# Editing a nanobody against YhbY

The target was the ribosome assembly RNA-binding protein YhbY from Eubacteriales.

Target sequence: MITTKQRAYLRGLGNALDPVAQIGKEGLTENALTGINLLLEARELVKIKVLKNCDEDTKTLANEIAARLGADIVQVIGYICILYKKSTRKDFKHIQLP

Starting nanobody, numbered sequentially along the chain: QVQLVESGGGSVQAGGSLRLSCAASGNISSDDVMGWFRQAPGKEREGVAALYVRNGLKYYADSVKGRFTVSLDNAKNTVYLQMNSLKPEDTALYYCAAWTIDRVTVRFLKFSPDYWGQGTQVTVSA

The two are predicted to dock like this:
Amino acid sequence: MITTKQRAYLRGLGNALDPVAQIGKEGLTENALTGINLLLEARELVKIKVLKNCDEDTKTLANEIAARLGADIVQVIGYICILYKKSTRKDFKHIQLP
Amino acid sequence: QVQLVESGGGSVQAGGSLRLSCAASGNISSDDVMGWFRQAPGKEREGVAALYVRNGLKYYADSVKGRFTVSLDNAKNTVYLQMNSLKPEDTALYYCAAWTIDRVTVRFLKFSPDYWGQGTQVTVSA
């Protein structure tokens, strides 16, 4: 679990990100979860947009994704959530956390 | 450079099983995703199953989930597709594919892989 200082740092990085994933009417399917897992492995920090046609609360979805993937929630604002997970890729240039 | 060679296609009656193999020549990176696509006559090519090499994370199209299993034998550089409870609608040309994880999007089976095999035919008769 990341510290409060680390979360603030990641939030600053995350503000500039474009959403790379969307969750819509079908909610958090296993395919969506797998896709987010691979995005975290590829990038470590991802921004997800929850579409208005999704019936589930954005914070609830963020908590579920984080719990199932072993990721940290960086930010939830409106229909946007930002997640972090350290990549297991060999020779990957990791985000340097304070 | 990676070459992908599929085998194991054939004809089977509904309810039967087939196992497809895809041998990769060259080095598979642990950062690669390998998987299977299929194209039925008159239809668009669709993703079937995929596997992330590093940790074995698997993805399946809804139409095959519970019936198909993707797996990897790292020692042989071979990905498999075990197809059980086959239906006539599974009839298609099946392609092995590979791509780097850097190209992955949330629509995992909706993007173009970097490498393709030549395909192997699967025919399921009623």
């Amino acid at each position: 679990m990341i510290t409060t200082k680390q979360r603030a740092y990641l939030r600053g990085l995350g503000n500039a990100l474009d959403p790379v994933a969307q969750i819509g009417k079908e909610g958090l399917t296993e395919n969506a979860l797998t896709g987010i897992n691979l995005l975290l492995e590829a990038r470590e920090l991802v921004k997800i947009k929850v579409l208005k046609n999704c019936d589930e609360d954005t914070k609830t979805l963020a908590n579920e994704i984080a719990a199932r993937l072993g990721a940290d929630i960086v930010q939830v604002i409106g229909y946007i959530c930002i997640l972090y997970k350290k990549s297991t890729r060999k020779d990957f240039k990791h985000i340097q956390l304070p | 450079q990676v070459q992908l060679v599929e085998s194991g296609g054939g004809s089977v009656q509904a309810g039967g099983s087939l196992r497809l193999s895809c041998a990769a020549s060259g080095n598979i990176s642990s950062d690669d995703v390998m998987g299977w696509f299929r194209q039925a006559p008159g239809k668009e090519r669709e993703g079937v199953a995929a596997l992330y090499v590093r940790n074995g994370l698997k993805y399946y199209a809804d139409s095959v989930k519970g019936r198909f299993t993707v797996s990897l034998d790292n020692a042989k550089n071979t990905v498999y597709l075990q197809m059980n409870s086959l239906k006539p609608e599974d009839t298609a040309l099946y392609y092995c594919a590979a791509w780097t994880i850097d190209r992955v999007t949330v629509r995992f089976l909706k993007f173009s892989p970097d490498y393709w095999g030549q395909g192997t035919q699967v025919t399921v008769s009623a």

All structures, and all verdicts on whether an edit strengthened, weakened or maintained binding, were computed rather than measured.

## Round 1: L57V and Y59F

The CDR2 edits L57V and Y59F made a much poorer predicted binder than the starting design, which remained the parent, the base for further edits. The nanobody's Leu57 had rested against target Thr34, Asn37 and Leu38, and its Tyr59 against target Asn31. The variant could not be placed reliably. A shorter side chain or a missing hydroxyl may have loosened the fit along this helix.

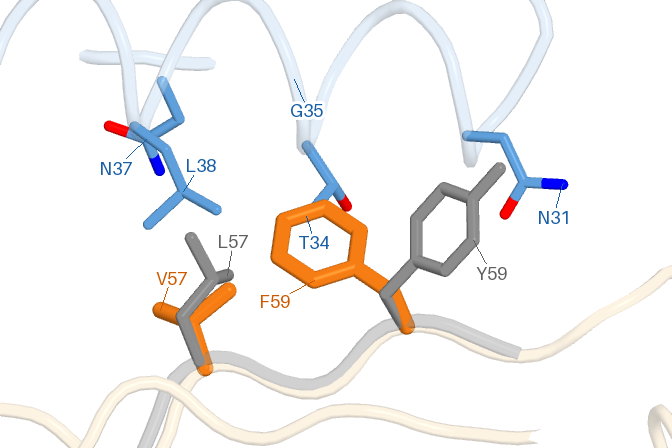
L57V and Y59F laid onto the parent's pose near target Asn31, Thr34, Asn37 and Leu38, with old side chains gray, new ones orange and target residues blue. Here and below, any dashes link polar atoms that lie close in one sampled model; the text goes by what most predictions agree on, which may be fewer bonds.

## Round 2: D102S

With D102S in CDR3, the nanobody was far less likely to bind, by the model. Its Asp102 had formed a salt bridge with target Arg89, and no dependable binding mode remained. Serine is short and neutral, so the lost charge pairing was the likely cause.

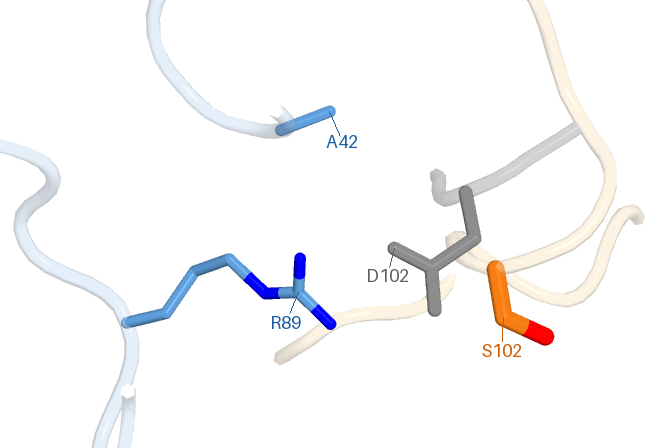
D102S overlaid on the parent's pose, beside target Ala42 and Arg89.

## Round 3: V106F and F111V

Pairing V106F with F111V in CDR3 gave a better predicted binder, which became the parent. The nanobody's Val106 had touched only target Ala21, whereas Phe106 also reached Gln22, Ala32, Gly35, Ile36 and Leu39. A flat, nonpolar ring plausibly suited this space between strand and helix, where glycine leaves room.

Nanobody position 111 made no lasting target contact in either form, although its contribution could not be separated. Elsewhere, the nanobody's Asn55 gained a hydrogen bond to target Glu41, while its Leu57 and Ile101 lost touch with target Thr34 and Glu41, respectively.

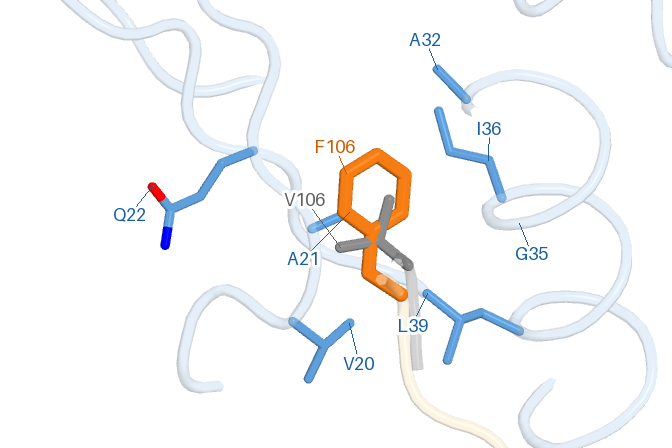
V106F among target Ala21, Gln22, Ala32, Gly35, Ile36 and Leu39.

## Round 4: Y52R and V104T

Y52R in CDR2 and V104T in CDR3 produced a far poorer predicted binder and were dropped. The parent's Tyr52 lay against target Leu38 and Glu41, while its Val104 touched Leu38 and made a backbone hydrogen bond to target Arg43. No convincing complex emerged. Arginine could in principle pair with Glu41, but both edits put polar groups near the target's leucine, a possible mismatch.

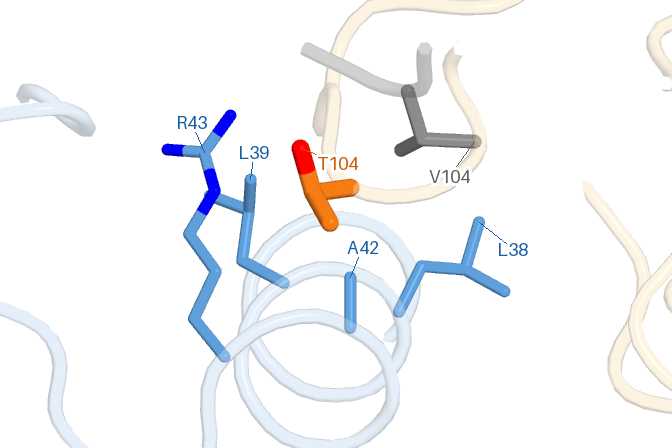
V104T superimposed on the parent's pose, with target Leu38, Leu39, Ala42 and Arg43.

## Round 5: I101L

The CDR3 edit I101L left the nanobody less likely to bind, by the model, and was not kept. Like isoleucine, its Leu101 met target Leu38, Ala42 and Arg89, and it added Glu41. The contacts did not explain the decline; perhaps isoleucine's branch near the backbone supported the loop better.

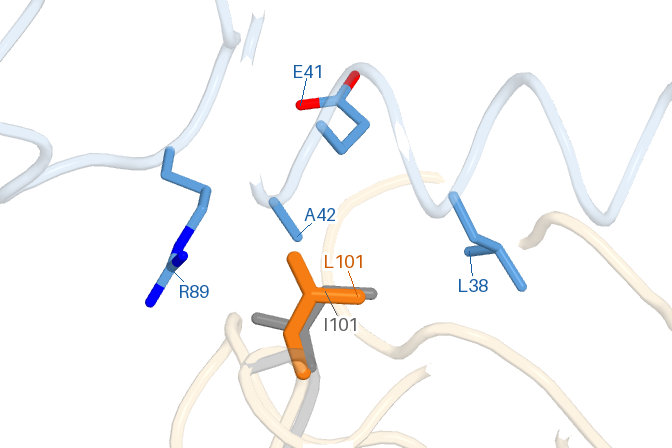
I101L beside target Leu38, Glu41, Ala42 and Arg89.

## Round 6: L57I and V104F

Combining L57I and V104F yielded a much poorer predicted binder, so the parent stood. Its Leu57 had contacted target Asn37 and Leu38, and its Val104 target Leu38 and Arg43. The variant's placement was uncertain. Phenylalanine may have crowded the backbone hydrogen bond to Arg43, or isoleucine may have fitted the helix less well.

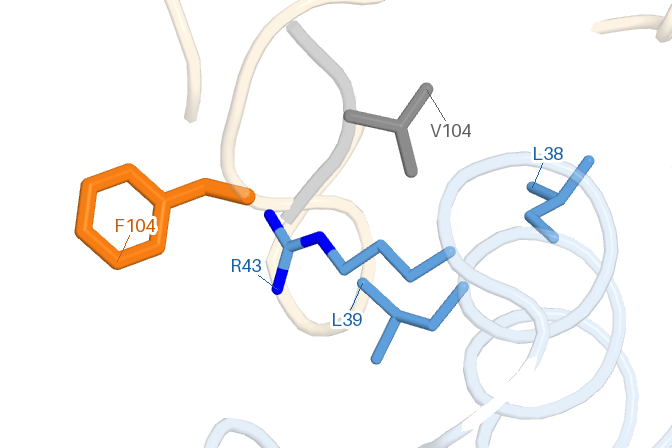
V104F laid onto the parent's pose near target Leu38, Leu39 and Arg43.

## Round 7: Y52W

Y52W alone made binding far less likely, by the model, and was discarded. The nanobody's Tyr52 had nestled against target Leu38 and Glu41, but with tryptophan there was no trustworthy arrangement. Being aromatic was evidently not enough. The site seemed to prefer tyrosine's shape or hydroxyl, a reading also consistent with round 4.

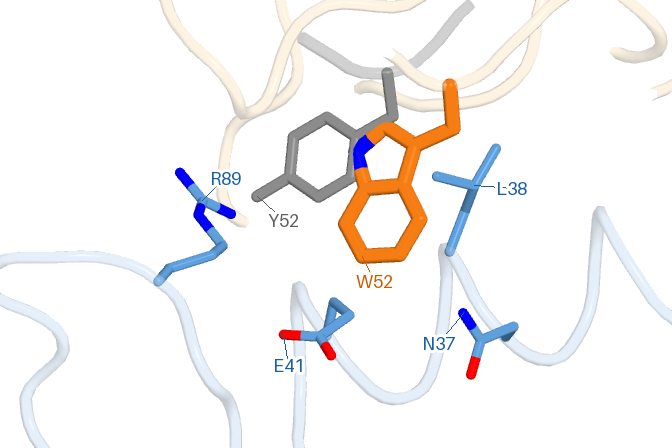
Y52W with target Asn37, Leu38, Glu41 and Arg89.

## Round 8: F106W

After F106W, the design was a poorer predicted binder, and the parent kept phenylalanine. The nanobody's Trp106 still touched target Ala21, Gln22 and Gly35 but lost Ala32, Ile36 and Leu39. Its Ile101 regained contact with target Glu41. The larger ring probably could not settle as closely against the helix's nonpolar side chains.

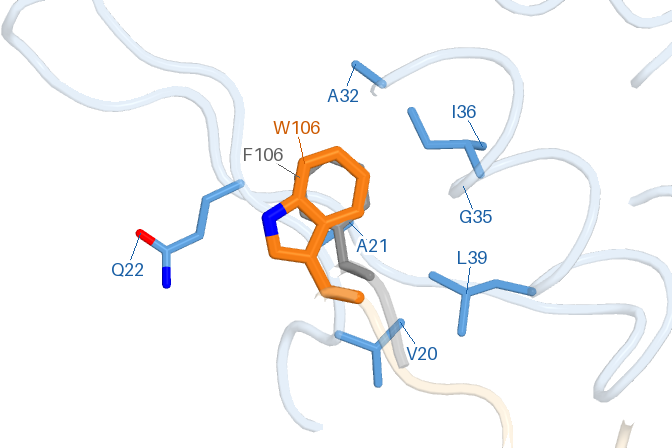
F106W among target Ala21, Gln22, Ala32, Gly35, Ile36 and Leu39.

## Round 9: K58T and F106N

A variant carrying K58T and F106N was much less likely to bind, by the model, and was set aside. The parent's Lys58 made a backbone hydrogen bond to target Thr34, and its Phe106 bridged the target's strand and helix. The variant found no clear position. Small, polar asparagine would be an awkward substitute for that ring, though K58T may have contributed.

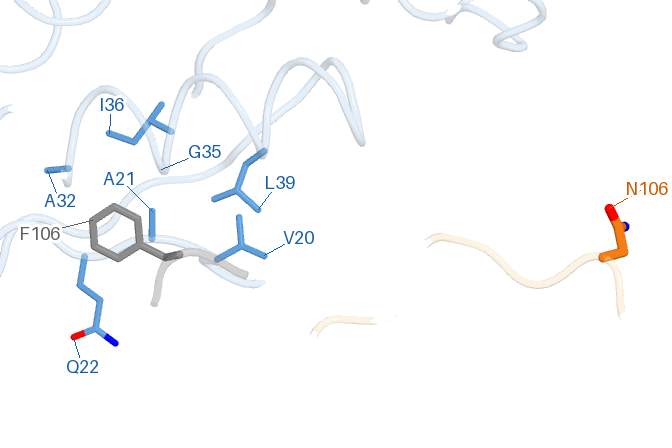
F106N overlaid on the parent's pose near target Ala21, Gly35, Ile36 and Leu39.

## Round 10: Y59P

Y59P in CDR2 resulted in a far poorer predicted binder and went no further. The parent's Tyr59 stretched across target Asn31, Thr34 and Gly35, whereas the variant had no reliable fit. Proline lacks both the aromatic ring and a backbone amide hydrogen, so it may have cost packing and distorted the chain.

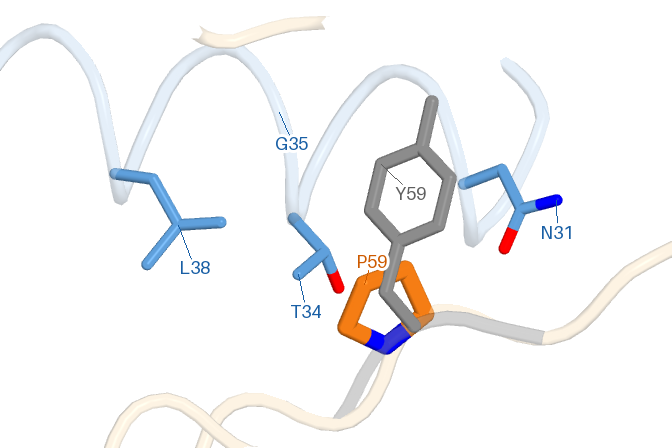
Y59P superimposed on the parent's pose, with target Asn31, Thr34, Gly35 and Leu38.

## Round 11: R54Y and L57F

Together, R54Y and L57F made the nanobody far less likely to bind, by the model, and neither was retained. Its Arg54 had touched target Thr88, Arg89 and Lys90, hydrogen bonding to the Thr88 backbone, while its Leu57 met target Asn37 and Leu38.

The variant moved to another surface. Its Tyr54 lay against target Ala66, Ala67, Gly70 and Ala71, hydrogen bonding to the backbones of the last two, and its Phe57 met target Asn63, Glu64 and Ala67. The move suggested that the original site accommodated one or both rings poorly.

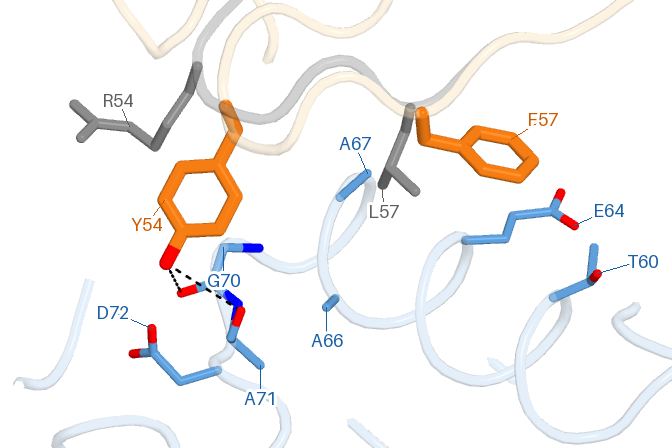
R54Y and L57F near target Glu64, Ala66, Ala67, Gly70 and Ala71, with the parent laid onto the new pose.

## Round 12: D31Y and L57I

D31Y in CDR1, joined by L57I, gave a much poorer predicted binder, leaving the parent in place. The nanobody's Asp31 had formed a salt bridge with target Arg89, and its Leu57 had touched target Asn37 and Leu38. New contacts could not be assigned with confidence. Losing the charge was a plausible cause, but L57I also featured in round 6 and could share the blame.

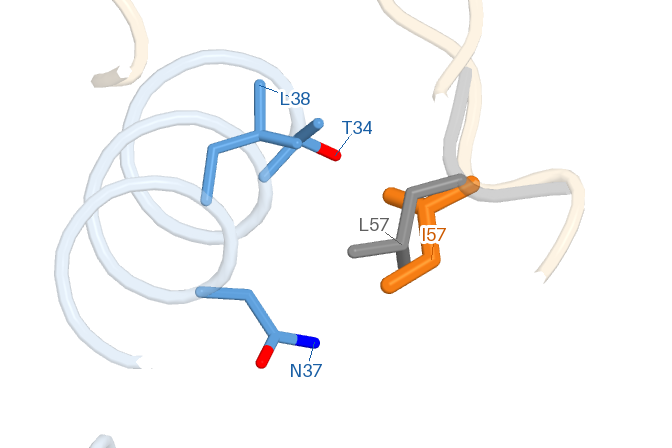
L57I laid onto the parent's pose beside target Thr34, Asn37 and Leu38.

## Round 13: D32Y

With D32Y in CDR1, the nanobody was more likely to bind, by the model, and this version became the parent. Neither side chain held a steady contact with the target, so the benefit was probably indirect. The hydrogen bond to target Glu41 passed from the nanobody's Asn55 to its Tyr52. Its Leu57 also regained target Thr34, and its Ile101 traded target Leu38 for Glu41.

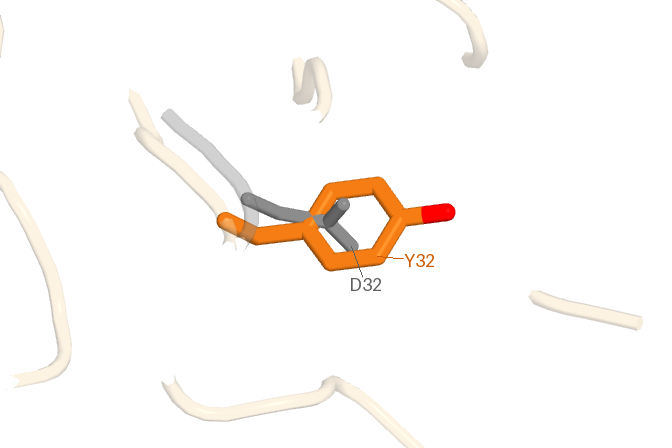
D32Y, with no target residue close enough to draw.

## Round 14: K58E and F108Y

K58E and F108Y turned the new parent into a far poorer predicted binder and were rejected. The nanobody's Lys58 had only grazed target Thr34, while its Phe108 leaned on target Leu38. The variant lacked a well-defined placement. A hydroxyl beside that leucine could have been costly, as could the charge reversal in CDR2.

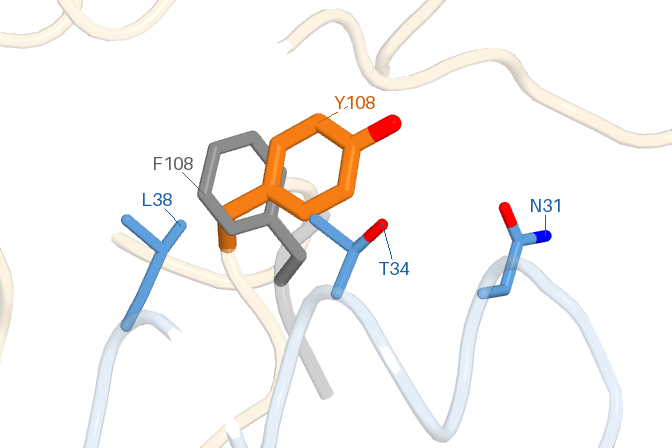
F108Y overlaid on the parent's pose near target Asn31, Thr34 and Leu38.

## Round 15: V33I and V53I

V33I in CDR1 and V53I in CDR2 made a better predicted binder, and both were carried forward. Neither position consistently touched the target before or after, so contacts offered no explanation. The slightly larger side chains may have improved packing within the nanobody, but neither edit was tested alone.

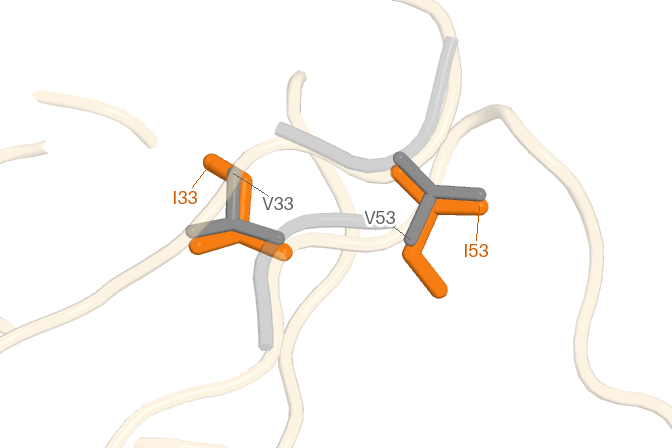
V33I and V53I, with no target residue near enough to show.

## Round 16: T100S

T100S in CDR3 left the design about as likely to bind, by the model, and the parent kept threonine. Neither side chain engaged the target steadily, suggesting that threonine's extra methyl group mattered little here.

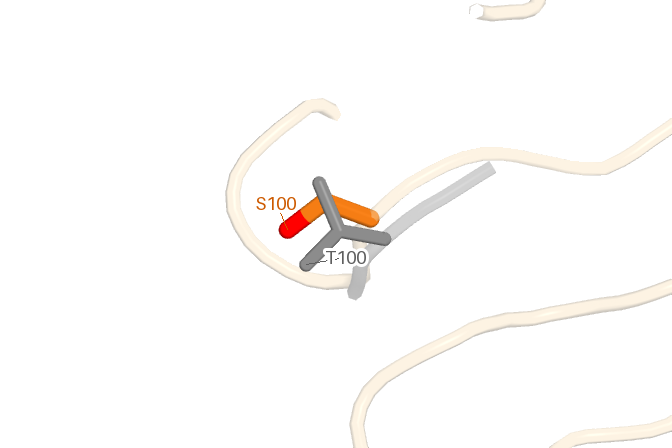
T100S, with no target residue within drawing range.

## Round 17: F108I

The CDR3 edit F108I produced a better predicted binder and was adopted. Where the nanobody's Phe108 had touched target Leu38, Ile108 touched both Leu38 and Gly35. A compact, branched hydrocarbon may have fitted more snugly against the helix than a ring, which would also agree with round 14.

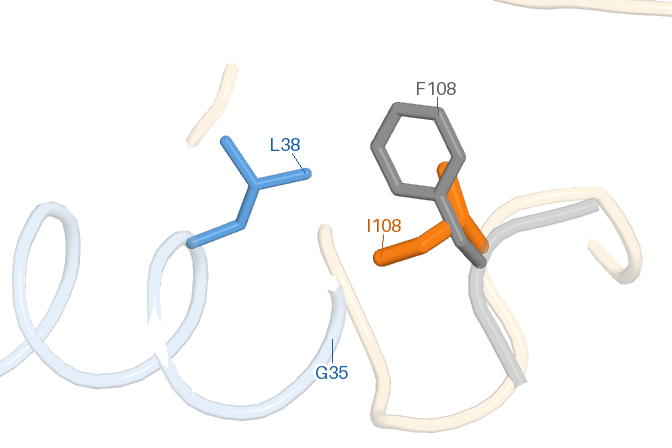
F108I beside target Gly35 and Leu38.

## The design with D32Y, V33I, V53I, V106F, F108I and F111V

The round 17 design was the best overall and a far better predicted binder than the starting nanobody, with a confidently modelled interface.

Final sequence: QVQLVESGGGSVQAGGSLRLSCAASGNISSDYIMGWFRQAPGKEREGVAALYIRNGLKYYADSVKGRFTVSLDNAKNTVYLQMNSLKPEDTALYYCAAWTIDRVTFRILKVSPDYWGQGTQVTVSA

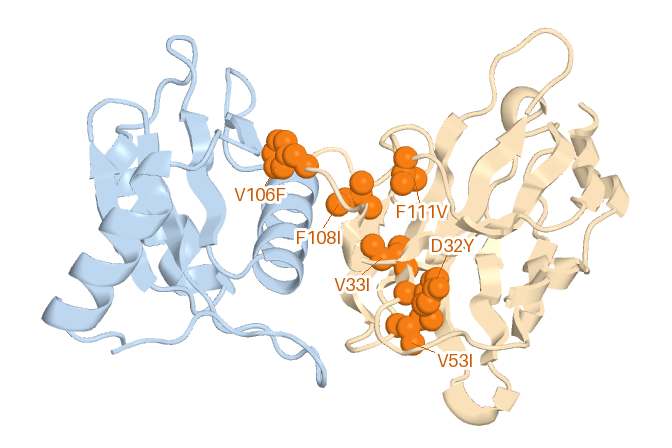
The whole final complex, with the target pale blue, the nanobody pale orange and side chains that differ from the start as orange spheres.

## What YhbY wanted from a binder

The predictions favored closely fitted, largely nonpolar side chains around target Gly35, Leu38 and Leu39. On the nanobody, that meant phenylalanine at 106, reaching from this helix to the neighboring strand, and aliphatic Leu57, Val104 and Ile108. The nanobody's Tyr52 combined packing against target Leu38 with a hydrogen bond to Glu41, while its Tyr59 ring and Tyr60 backbone engaged target Asn31.

Around target Arg89, they favored complementary charge. The nanobody's Asp31 and Asp102 both formed salt bridges to it, with Ile101 and Arg54 packed alongside, and that Arg54 also paired with target Glu41. Away from direct contact, they favored nanobody Tyr32 and the Ile33 and Ile53 pair.

The clearest things to avoid in the nanobody came from single edits: tryptophan at 52 or 106, proline at 59, leucine at 101 and serine at 102. Paired edits argued less directly against replacing Asp31, Arg54, Leu57, Lys58 or Val104, and against adding polarity at 106 or 108. Overall, the predictions favored matching the helix's shape over simply adding bulk, while keeping the acidic partners of target Arg89.